# Fitting a nanobody to a DUF2622 protein

An aspartate sits between glutamates in the acidic tail of this target, a DUF2622 domain-containing protein from Enterobacteriaceae. The binder is a nanobody that reaches both this tail and a separate stretch of strand and loop. None of these binders has been made or tested; all structures and binding effects are computed.

Target sequence: MAKFTVRVELHGAGDSHYDALYEAMAAEGFTKTITSVSGVVYDLPHGEYNYSSEESVGEVRTKVSAIADKIISNSVLVTRSSGRSWVGLDETDEE

Starting nanobody: QVQLQESGGGLVQPGGSLRLSCAASGSISGLYLMGWYRQAPGKQREPVAISNANGSTDYAEPVKGRFTISRDNAQNKVYLQMNSLKPEDTAVYYCWLKFLGSRRMSWGQGTQVTVSS

Folding the sequences together gives this model.
Amino acid sequence: MAKFTVRVELHGAGDSHYDALYEAMAAEGFTKTITSVSGVVYDLPHGEYNYSSEESVGEVRTKVSAIADKIISNSVLVTRSSGRSWVGLDETDEE
Amino acid sequence: QVQLQESGGGLVQPGGSLRLSCAASGSISGLYLMGWYRQAPGKQREPVAISNANGSTDYAEPVKGRFTISRDNAQNKVYLQMNSLKPEDTAVYYCWLKFLGSRRMSWGQGTQVTVSS
């Protein structure tokens, strides 16, 4: 199962557009979170999504573009990741 | 409320293989993560591998390419296939489980893995 990092920028958009994007992305199995090997769940930076599947990077890009195009003008970047590292992300789960 | 039981530890020579199992029982409802930590004598407990609720996996750097985590959702089990074992892999291996949306981890009792000639 391959891991993907997805960046979506909505052009001329407000918070309601990004909320709609998240709802639609979540319905397709994309998350705004990333989990460390230690089991801690973190919030990704704004506009970034985590996804895992057996799809190709082009297939994932097509899927994301179809979602985002229903909302507003956009830019999409999909990266098939061999590894991810981060610092300064907030932990998602409540204490 | 969730009980975890590890098995499959033992003594093995360097370069050898072992397969650890962890069975979860009790009140299991909803999505959850499972994984492995290990603790060598005199060292801090460290993460080894994780199986996320969606089936994606990740590994700590020292074990990448040698260890494989897999999951049987029907039986609420997780496995750790450990290949190309080294003396530095000697530790007590702990299974854990965490429900999605919670910080609370449930832990097993641990199983000893010893890699020695």

Numbering runs sequentially along each chain, rather than by an antibody scheme. Residues belong to the binder unless marked as the target's. Each round makes swaps in the incumbent, the best design so far, and they are kept only if the variant is predicted to be better.

## Round 1: G101Y/R103K/M105F

In CDR3, G101 grazes target D93 and M105 grazes target S38. R103 lies along the target's tail, forming a salt bridge with its E91 and a hydrogen bond to its D93 backbone. Are these swaps favourable for binding?

Prediction: No, strongly unfavourable. No reliable pose emerges. Two added rings could crowd the loop, but no single swap can be blamed.

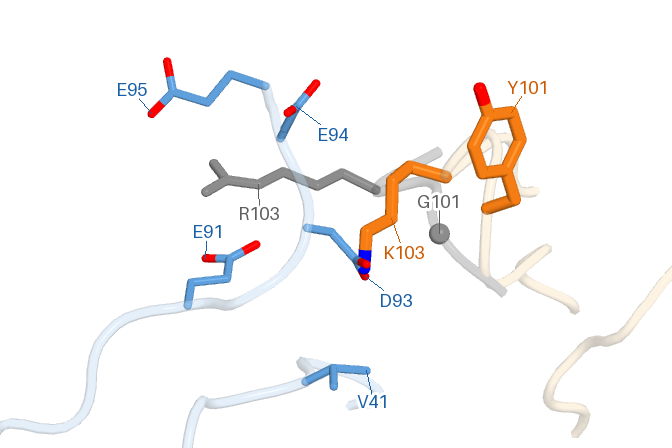
R103K and G101Y are overlaid on the earlier pose near target V41, E91 and D93–E95, with old side chains gray, new ones orange and target residues blue. In every panel, a dashed line is a polar contact in that particular model; the text goes by what most predictions agree on, which may be fewer bonds.

## Round 2: L33M/N54Y/D58W

L33 in CDR1 brushes target T35. In CDR2, N54 brushes target M1 and S52, and D58 forms a salt bridge with target K3. Do the swaps raise, lower or preserve binding?

Prediction: They lower it sharply, leaving the placement uncertain. Tryptophan cannot supply the charge that pairs with the target's lysine, one plausible cause.

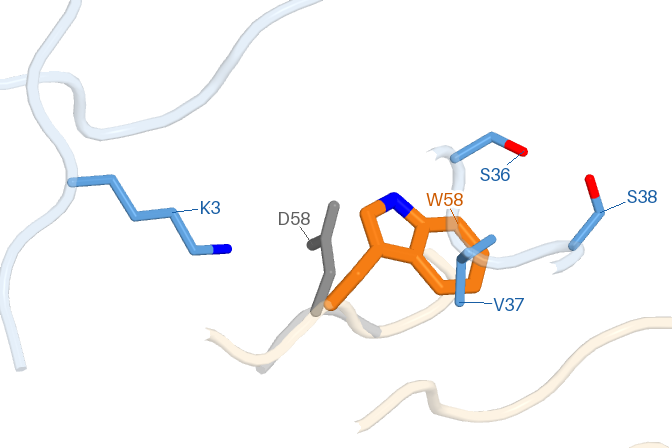
D58W is overlaid on the earlier pose near target K3 and S36–S38.

## Round 3: K98F/S102Y/R103D

In CDR3, K98 hydrogen-bonds to the backbone of target G39 and pairs with target D93. S102 skims that aspartate, and R103 pairs with target E91. Is this set bad news for binding?

Prediction: Yes, binding suffers badly, with no dependable complex. Removing two positive charges and adding a negative one probably works against the acidic tail.

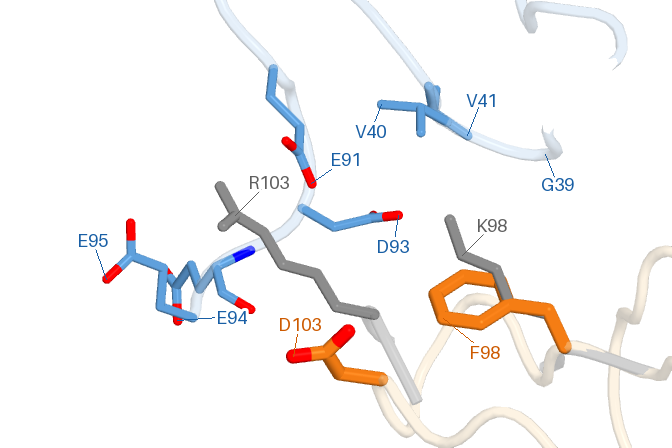
R103D and K98F are overlaid on the earlier pose near target G39–V41, E91 and D93–E95.

## Round 4: I50L/T57R

In CDR2, I50 rests against target V37, and the backbone of T57 hydrogen-bonds to target K3. How do the swaps alter recognition?

Prediction: Recognition is about unchanged, so the incumbent stays. L50 keeps target V37 and adds target T35. R57 retains the hydrogen bond, as a backbone contact can despite a new side chain. R103 shifts its hydrogen bond from target D93 to T92.

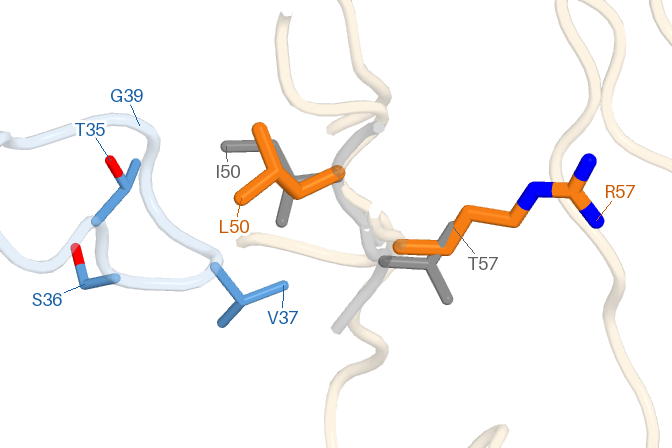
I50L and T57R are shown near target T35–V37 and G39.

## Round 5: L33F/R103L

L33 just reaches target T35, while R103 runs along target E91 and D93–E95. Is this pair a favourable change?

Prediction: No, markedly unfavourable, and the pose is unresolved. Leucine offers the acidic tail neither charge nor side-chain hydrogen bonds, though the larger F33 may also contribute.

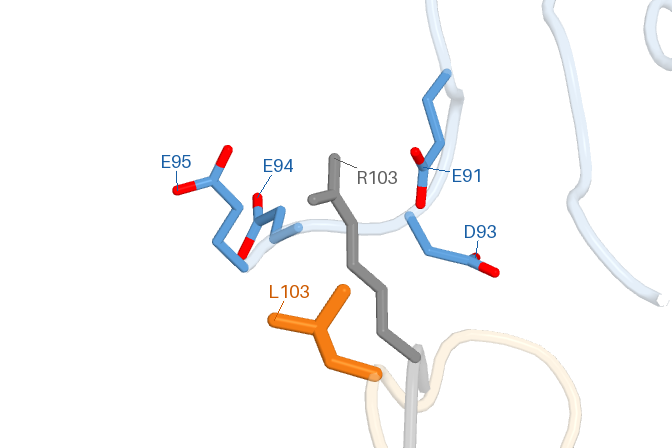
R103L is overlaid on the earlier pose near target E91 and D93–E95.

## Round 6: S102E/R103Y

S102 sits at the edge of target D93, and R103 holds the salt bridge to target E91. Does binding rise, fall or hold?

Prediction: It falls steeply, with no trustworthy arrangement. Tyrosine gives up the positive charge, and glutamate probably adds repulsion from the tail.

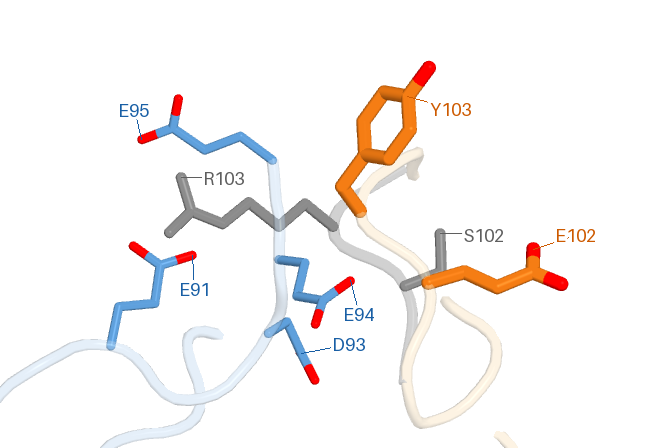
R103Y and S102E are overlaid on the earlier pose near target E91 and D93–E95.

## Round 7: D58N/Y59V/K98E

D58 pairs with target K3, Y59 in CDR2 grazes target V37, and K98 pairs with target D93. Do these swaps spell trouble?

Prediction: Yes, binding suffers greatly and no clear pose forms. One salt-bridge partner is neutralised and another reversed, either of which might account for the loss.

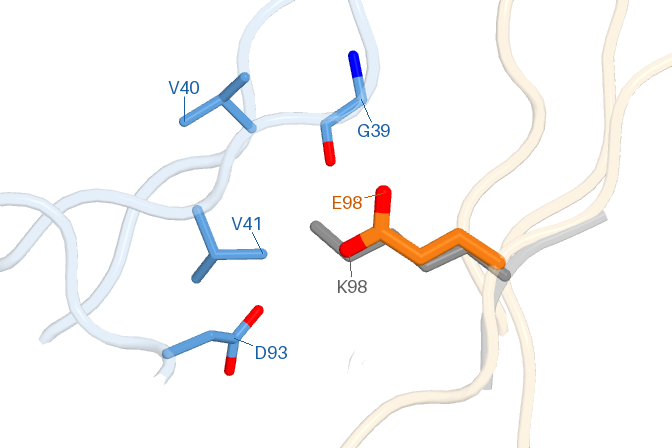
K98E is overlaid on the earlier pose near target G39–V41 and D93.

## Round 8: N52A/S102T/R103K

N52 in CDR2 brushes target T35, S102 brushes target D93, and R103 bridges to target E91. What happens to recognition?

Prediction: It stays much the same, and the incumbent remains. A52 has no steady contact, T102 skims the tail, and S56 gains a hydrogen bond to target S52. K103 keeps the salt bridge, suggesting that lysine can stand in for arginine.

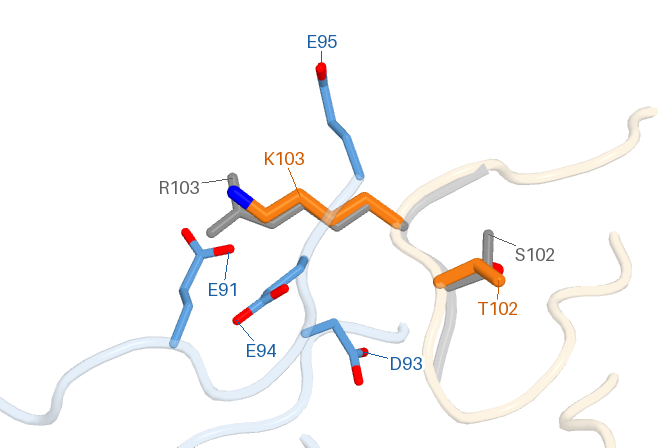
R103K and S102T are shown near target E91 and D93–E95.

## Round 9: L33W/I50T/S56R

L33 grazes target T35, I50 leans on target V37, and S56 in CDR2 lightly meets target M1 and S52. Would these swaps favour binding?

Prediction: No, they are highly unfavourable, and docking is uncertain. Threonine offers the target's valine less hydrophobic surface, while tryptophan and arginine may be too bulky.

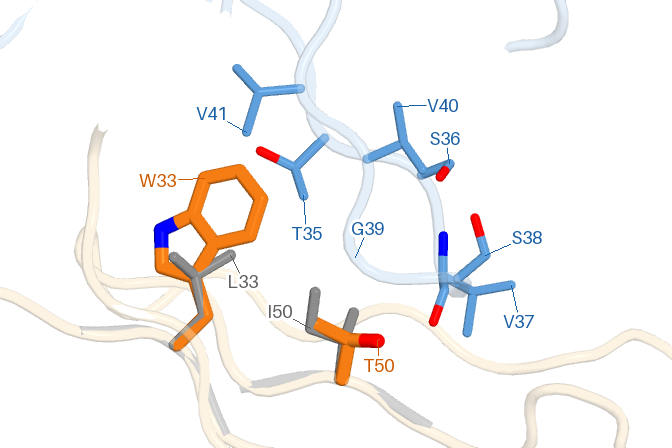
L33W and I50T are overlaid on the earlier pose near target T35–V41.

## Round 10: N52Q/Y59F

N52 and Y59 make glancing contact with target T35 and V37, respectively. Is binding raised, lowered or preserved?

Prediction: It is roughly preserved, so neither swap is kept. The longer Q52 settles against target T35, and F59 still only grazes target V37. R103 loses some contact with the tail, perhaps offsetting the gain.

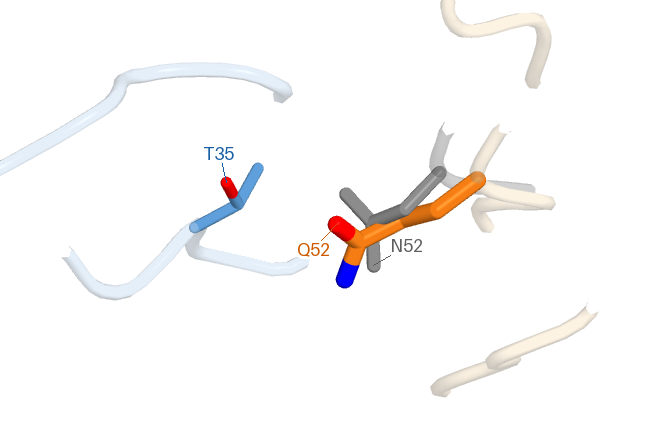
N52Q is shown beside target T35.

## Round 11: S56R/G101F

S56 lies at the fringe of target M1 and S52, and G101 at the fringe of target D93. Is this pair bad news?

Prediction: Yes, binding drops heavily, without a credible pose. S56R has now appeared in two large losses. Its charge near target K3 may be unwelcome, but it is never tried alone.

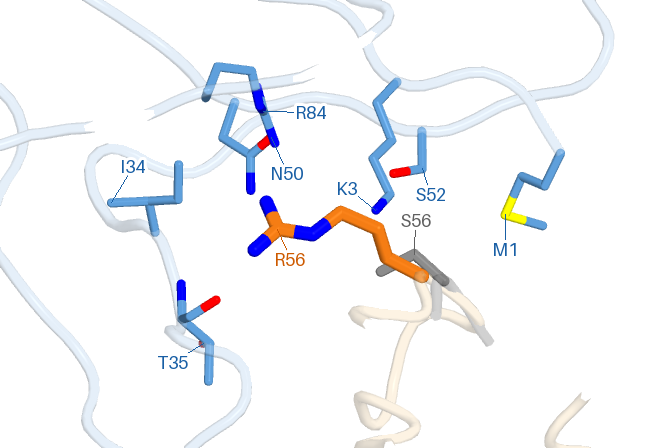
S56R is overlaid on the earlier pose near target M1, K3, T35 and S52.

## Round 12: N52L/G101Y/R103K

N52 and G101 only skim target T35 and D93, respectively, while R103 pairs with target E91. How does recognition change?

Prediction: Recognition improves, and this variant becomes the incumbent. L52 packs against target T35. Y101 rests on target T92, and its backbone hydrogen-bonds to target D93 and E94. K103 keeps the salt bridge and forms a backbone hydrogen bond with target E94.

Fuller packing and backbone pairing probably help hold the tail. Round 1 shares both CDR3 swaps, so the different outcome points to harm from M105F, help from N52L, or both.

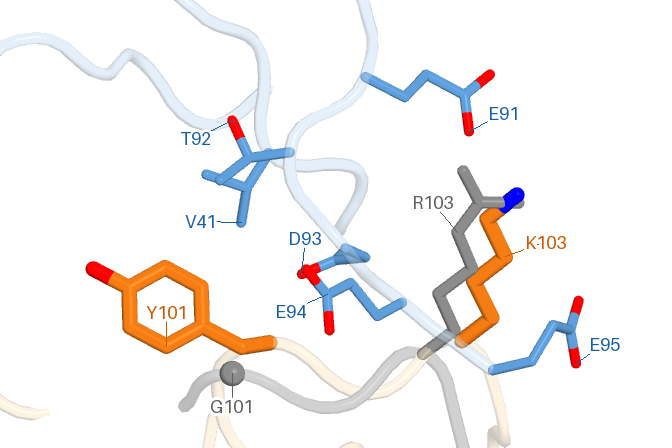
R103K and G101Y are shown near target V41 and E91–E95.

## Round 13: I50S/K98L

I50 covers target V37, while K98 binds the backbone of target G39 and the charge of target D93. Are these swaps favourable?

Prediction: No, severely unfavourable, with no settled pose. Serine gives up hydrophobic bulk and leucine gives up charge, so both parts of the site probably lose a suitable partner.

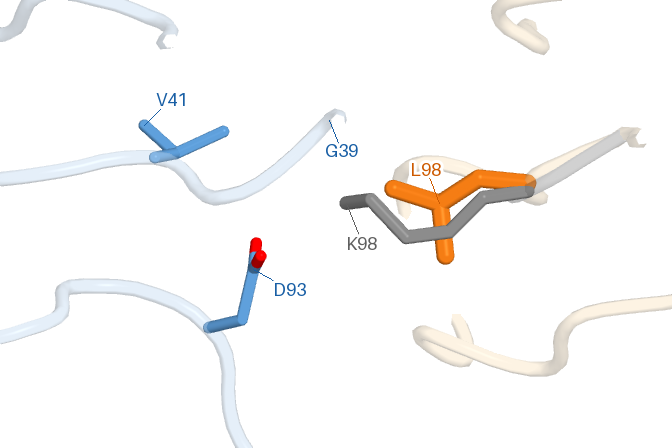
K98L is overlaid on the earlier pose near target G39, V41 and D93.

## Round 14: L33H/D58L/Y101F

L33 brushes target T35 and G39, and D58 pairs with target K3. Y101 lies on target T92 and makes backbone hydrogen bonds to the tail. Does binding go up, go down or stay level?

Prediction: It goes far down, and the complex is ill defined. Losing the D58 salt bridge is a likely contributor, so this says little about the tyrosine's hydroxyl.

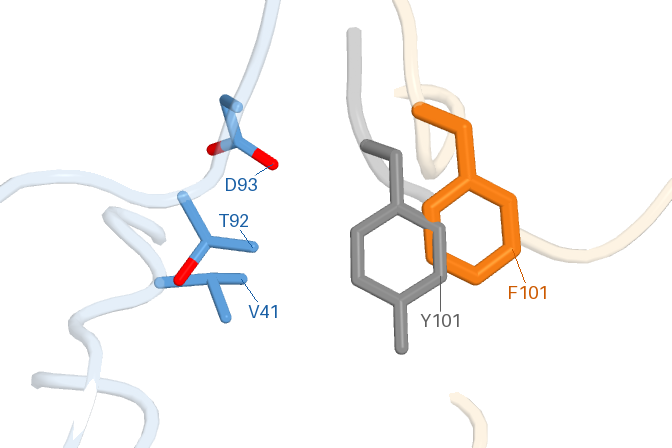
Y101F is overlaid on the earlier pose near target V41, T92 and D93.

## Round 15: L52T/K103H

L52 sits against target T35. K103 pairs with target E91 and contacts target D93 and E94. Is binding in trouble?

Prediction: Yes, it suffers badly, and no convincing pose remains. Histidine is shorter than lysine and mostly neutral. It is the likelier culprit, since position 52 accepts several side chains in earlier rounds.

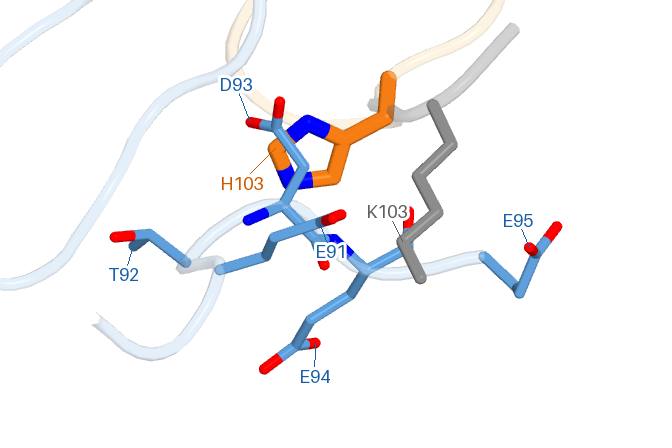
K103H is overlaid on the earlier pose near target E91–E95.

## Round 16: I50Y/Y59S/Y101L

I50 packs against target V37, which Y59 grazes, and Y101 rests on target T92. How is recognition affected?

Prediction: Recognition worsens greatly, leaving the binder's position in doubt. A ring at 50 may crowd the target's valine, and the other swaps each remove a ring; the effects cannot be separated.

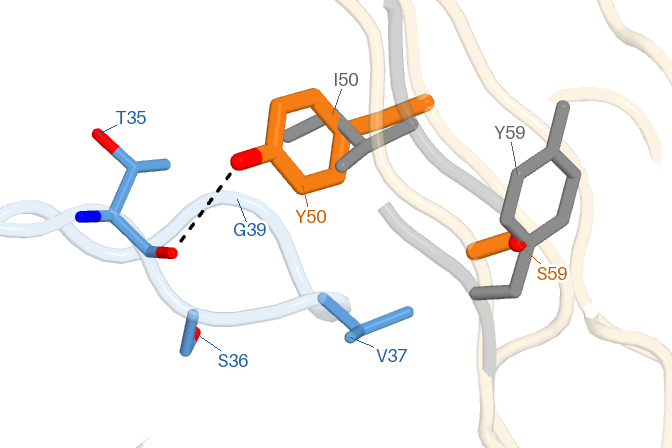
I50Y and Y59S are overlaid on the earlier pose near target T35–V37 and G39.

## Round 17: S56V/S102R

S56 lightly touches target M1, K3 and S52, and S102 does the same with target D93 and E94. Is this a favourable change?

Prediction: Yes, favourable, and the variant becomes the incumbent. V56 keeps the same faint contacts, R102 also brushes target E95, and Y101 now packs against target V41. Extra positive charge may suit the tail, but these modest contact changes do not clearly explain the gain.

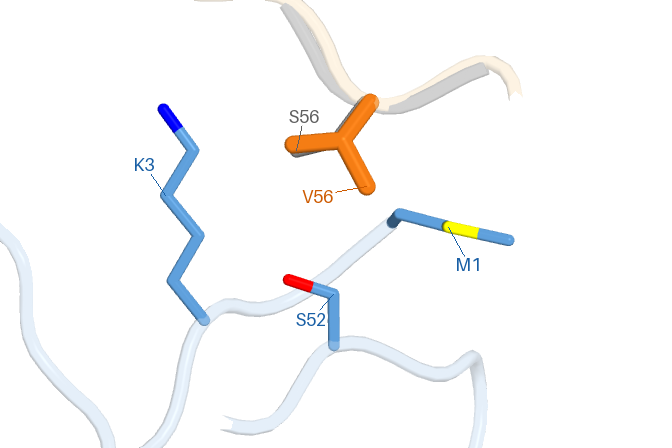
S56V is shown near target M1, K3 and S52.

## Round 18: Y101K/R102T

Y101 packs against target V41 and T92 and hydrogen-bonds to the tail through its backbone. R102 skims target D93–E95. Do the swaps raise, lower or preserve binding?

Prediction: They lower it. Neither new residue holds a steady contact. K98 loses its salt bridge, and K103 and Y37 lose hydrogen bonds to target E94 and S38, although D58 and W96 gain some packing. Positive charge at 101 apparently cannot replace the ring, though R102T may share the blame.

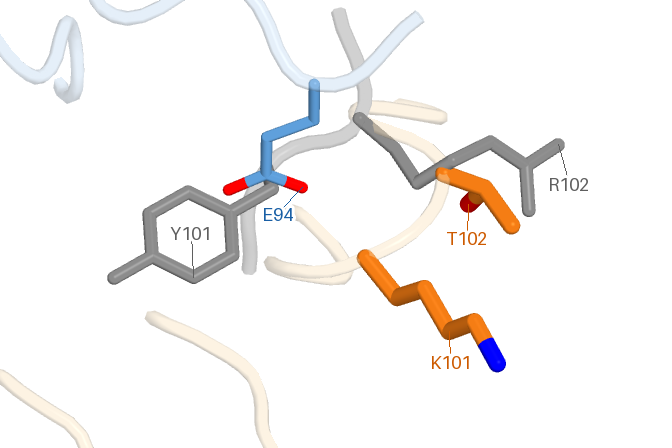
Y101K and R102T are shown near target E94, with the old binder overlaid on the new pose.

## Round 19: V56G/Y101N

V56 grazes target M1, K3 and S52, while Y101 spans target V41 and the tail. Is this pair bad news for binding?

Prediction: Yes, binding suffers. G56 has no lasting contact, and N101 merely brushes target D93. The backbone hydrogen bonds at 101 disappear, suggesting that the ring helps position the loop, although V56G could also contribute.

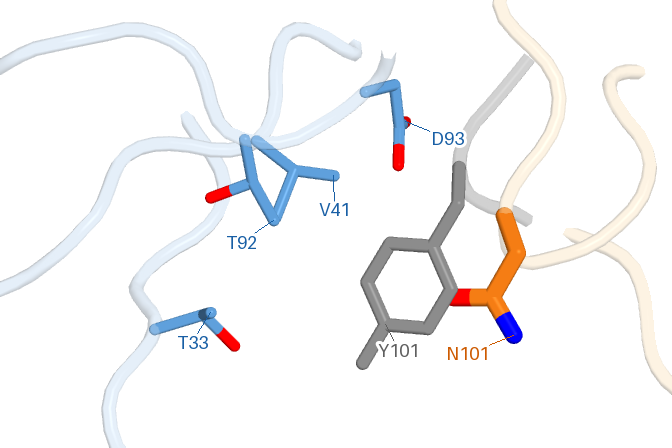
Y101N is shown near target T33, V41, T92 and D93.

## What the predictions favour

The best design is the round 17 variant, carrying N52L/S56V/G101Y/S102R/R103K. It is predicted to bind better than the start, with a confidently modelled interface.

Final nanobody: QVQLQESGGGLVQPGGSLRLSCAASGSISGLYLMGWYRQAPGKQREPVAISLANGVTDYAEPVKGRFTISRDNAQNKVYLQMNSLKPEDTAVYYCWLKFLYRKRMSWGQGTQVTVSS

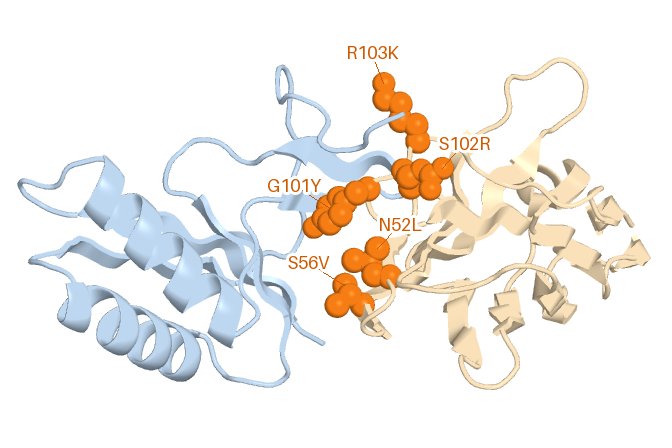
The whole final complex shows the target in pale blue, the binder in pale orange and the changed side chains as orange spheres.

Along the target's acidic tail, the predictions favour lysine at 98 to pair with target D93, and lysine or arginine at 103. In the final model, K103's salt bridge goes to target E95 rather than E91. Tyrosine is the preferred residue at 101, packing against target V41 and T92 while its backbone bonds to the tail.

Around target T35–G39, they favour aliphatic side chains: isoleucine or leucine at 50 against target V37, leucine at 52 against target T35, and leucine at 33 against target G39. Y37, P47 and W96 also pack here but are never varied. Target K3 is met by an aspartate at 58 and the backbone at 57.

The predictions argue against removing the charges at 58, 98 or 103, adding acids beside the tail, placing small polar residues at 50, or putting arginine at 56. Every round combines swaps, so these preferences are inferred from patterns across variants.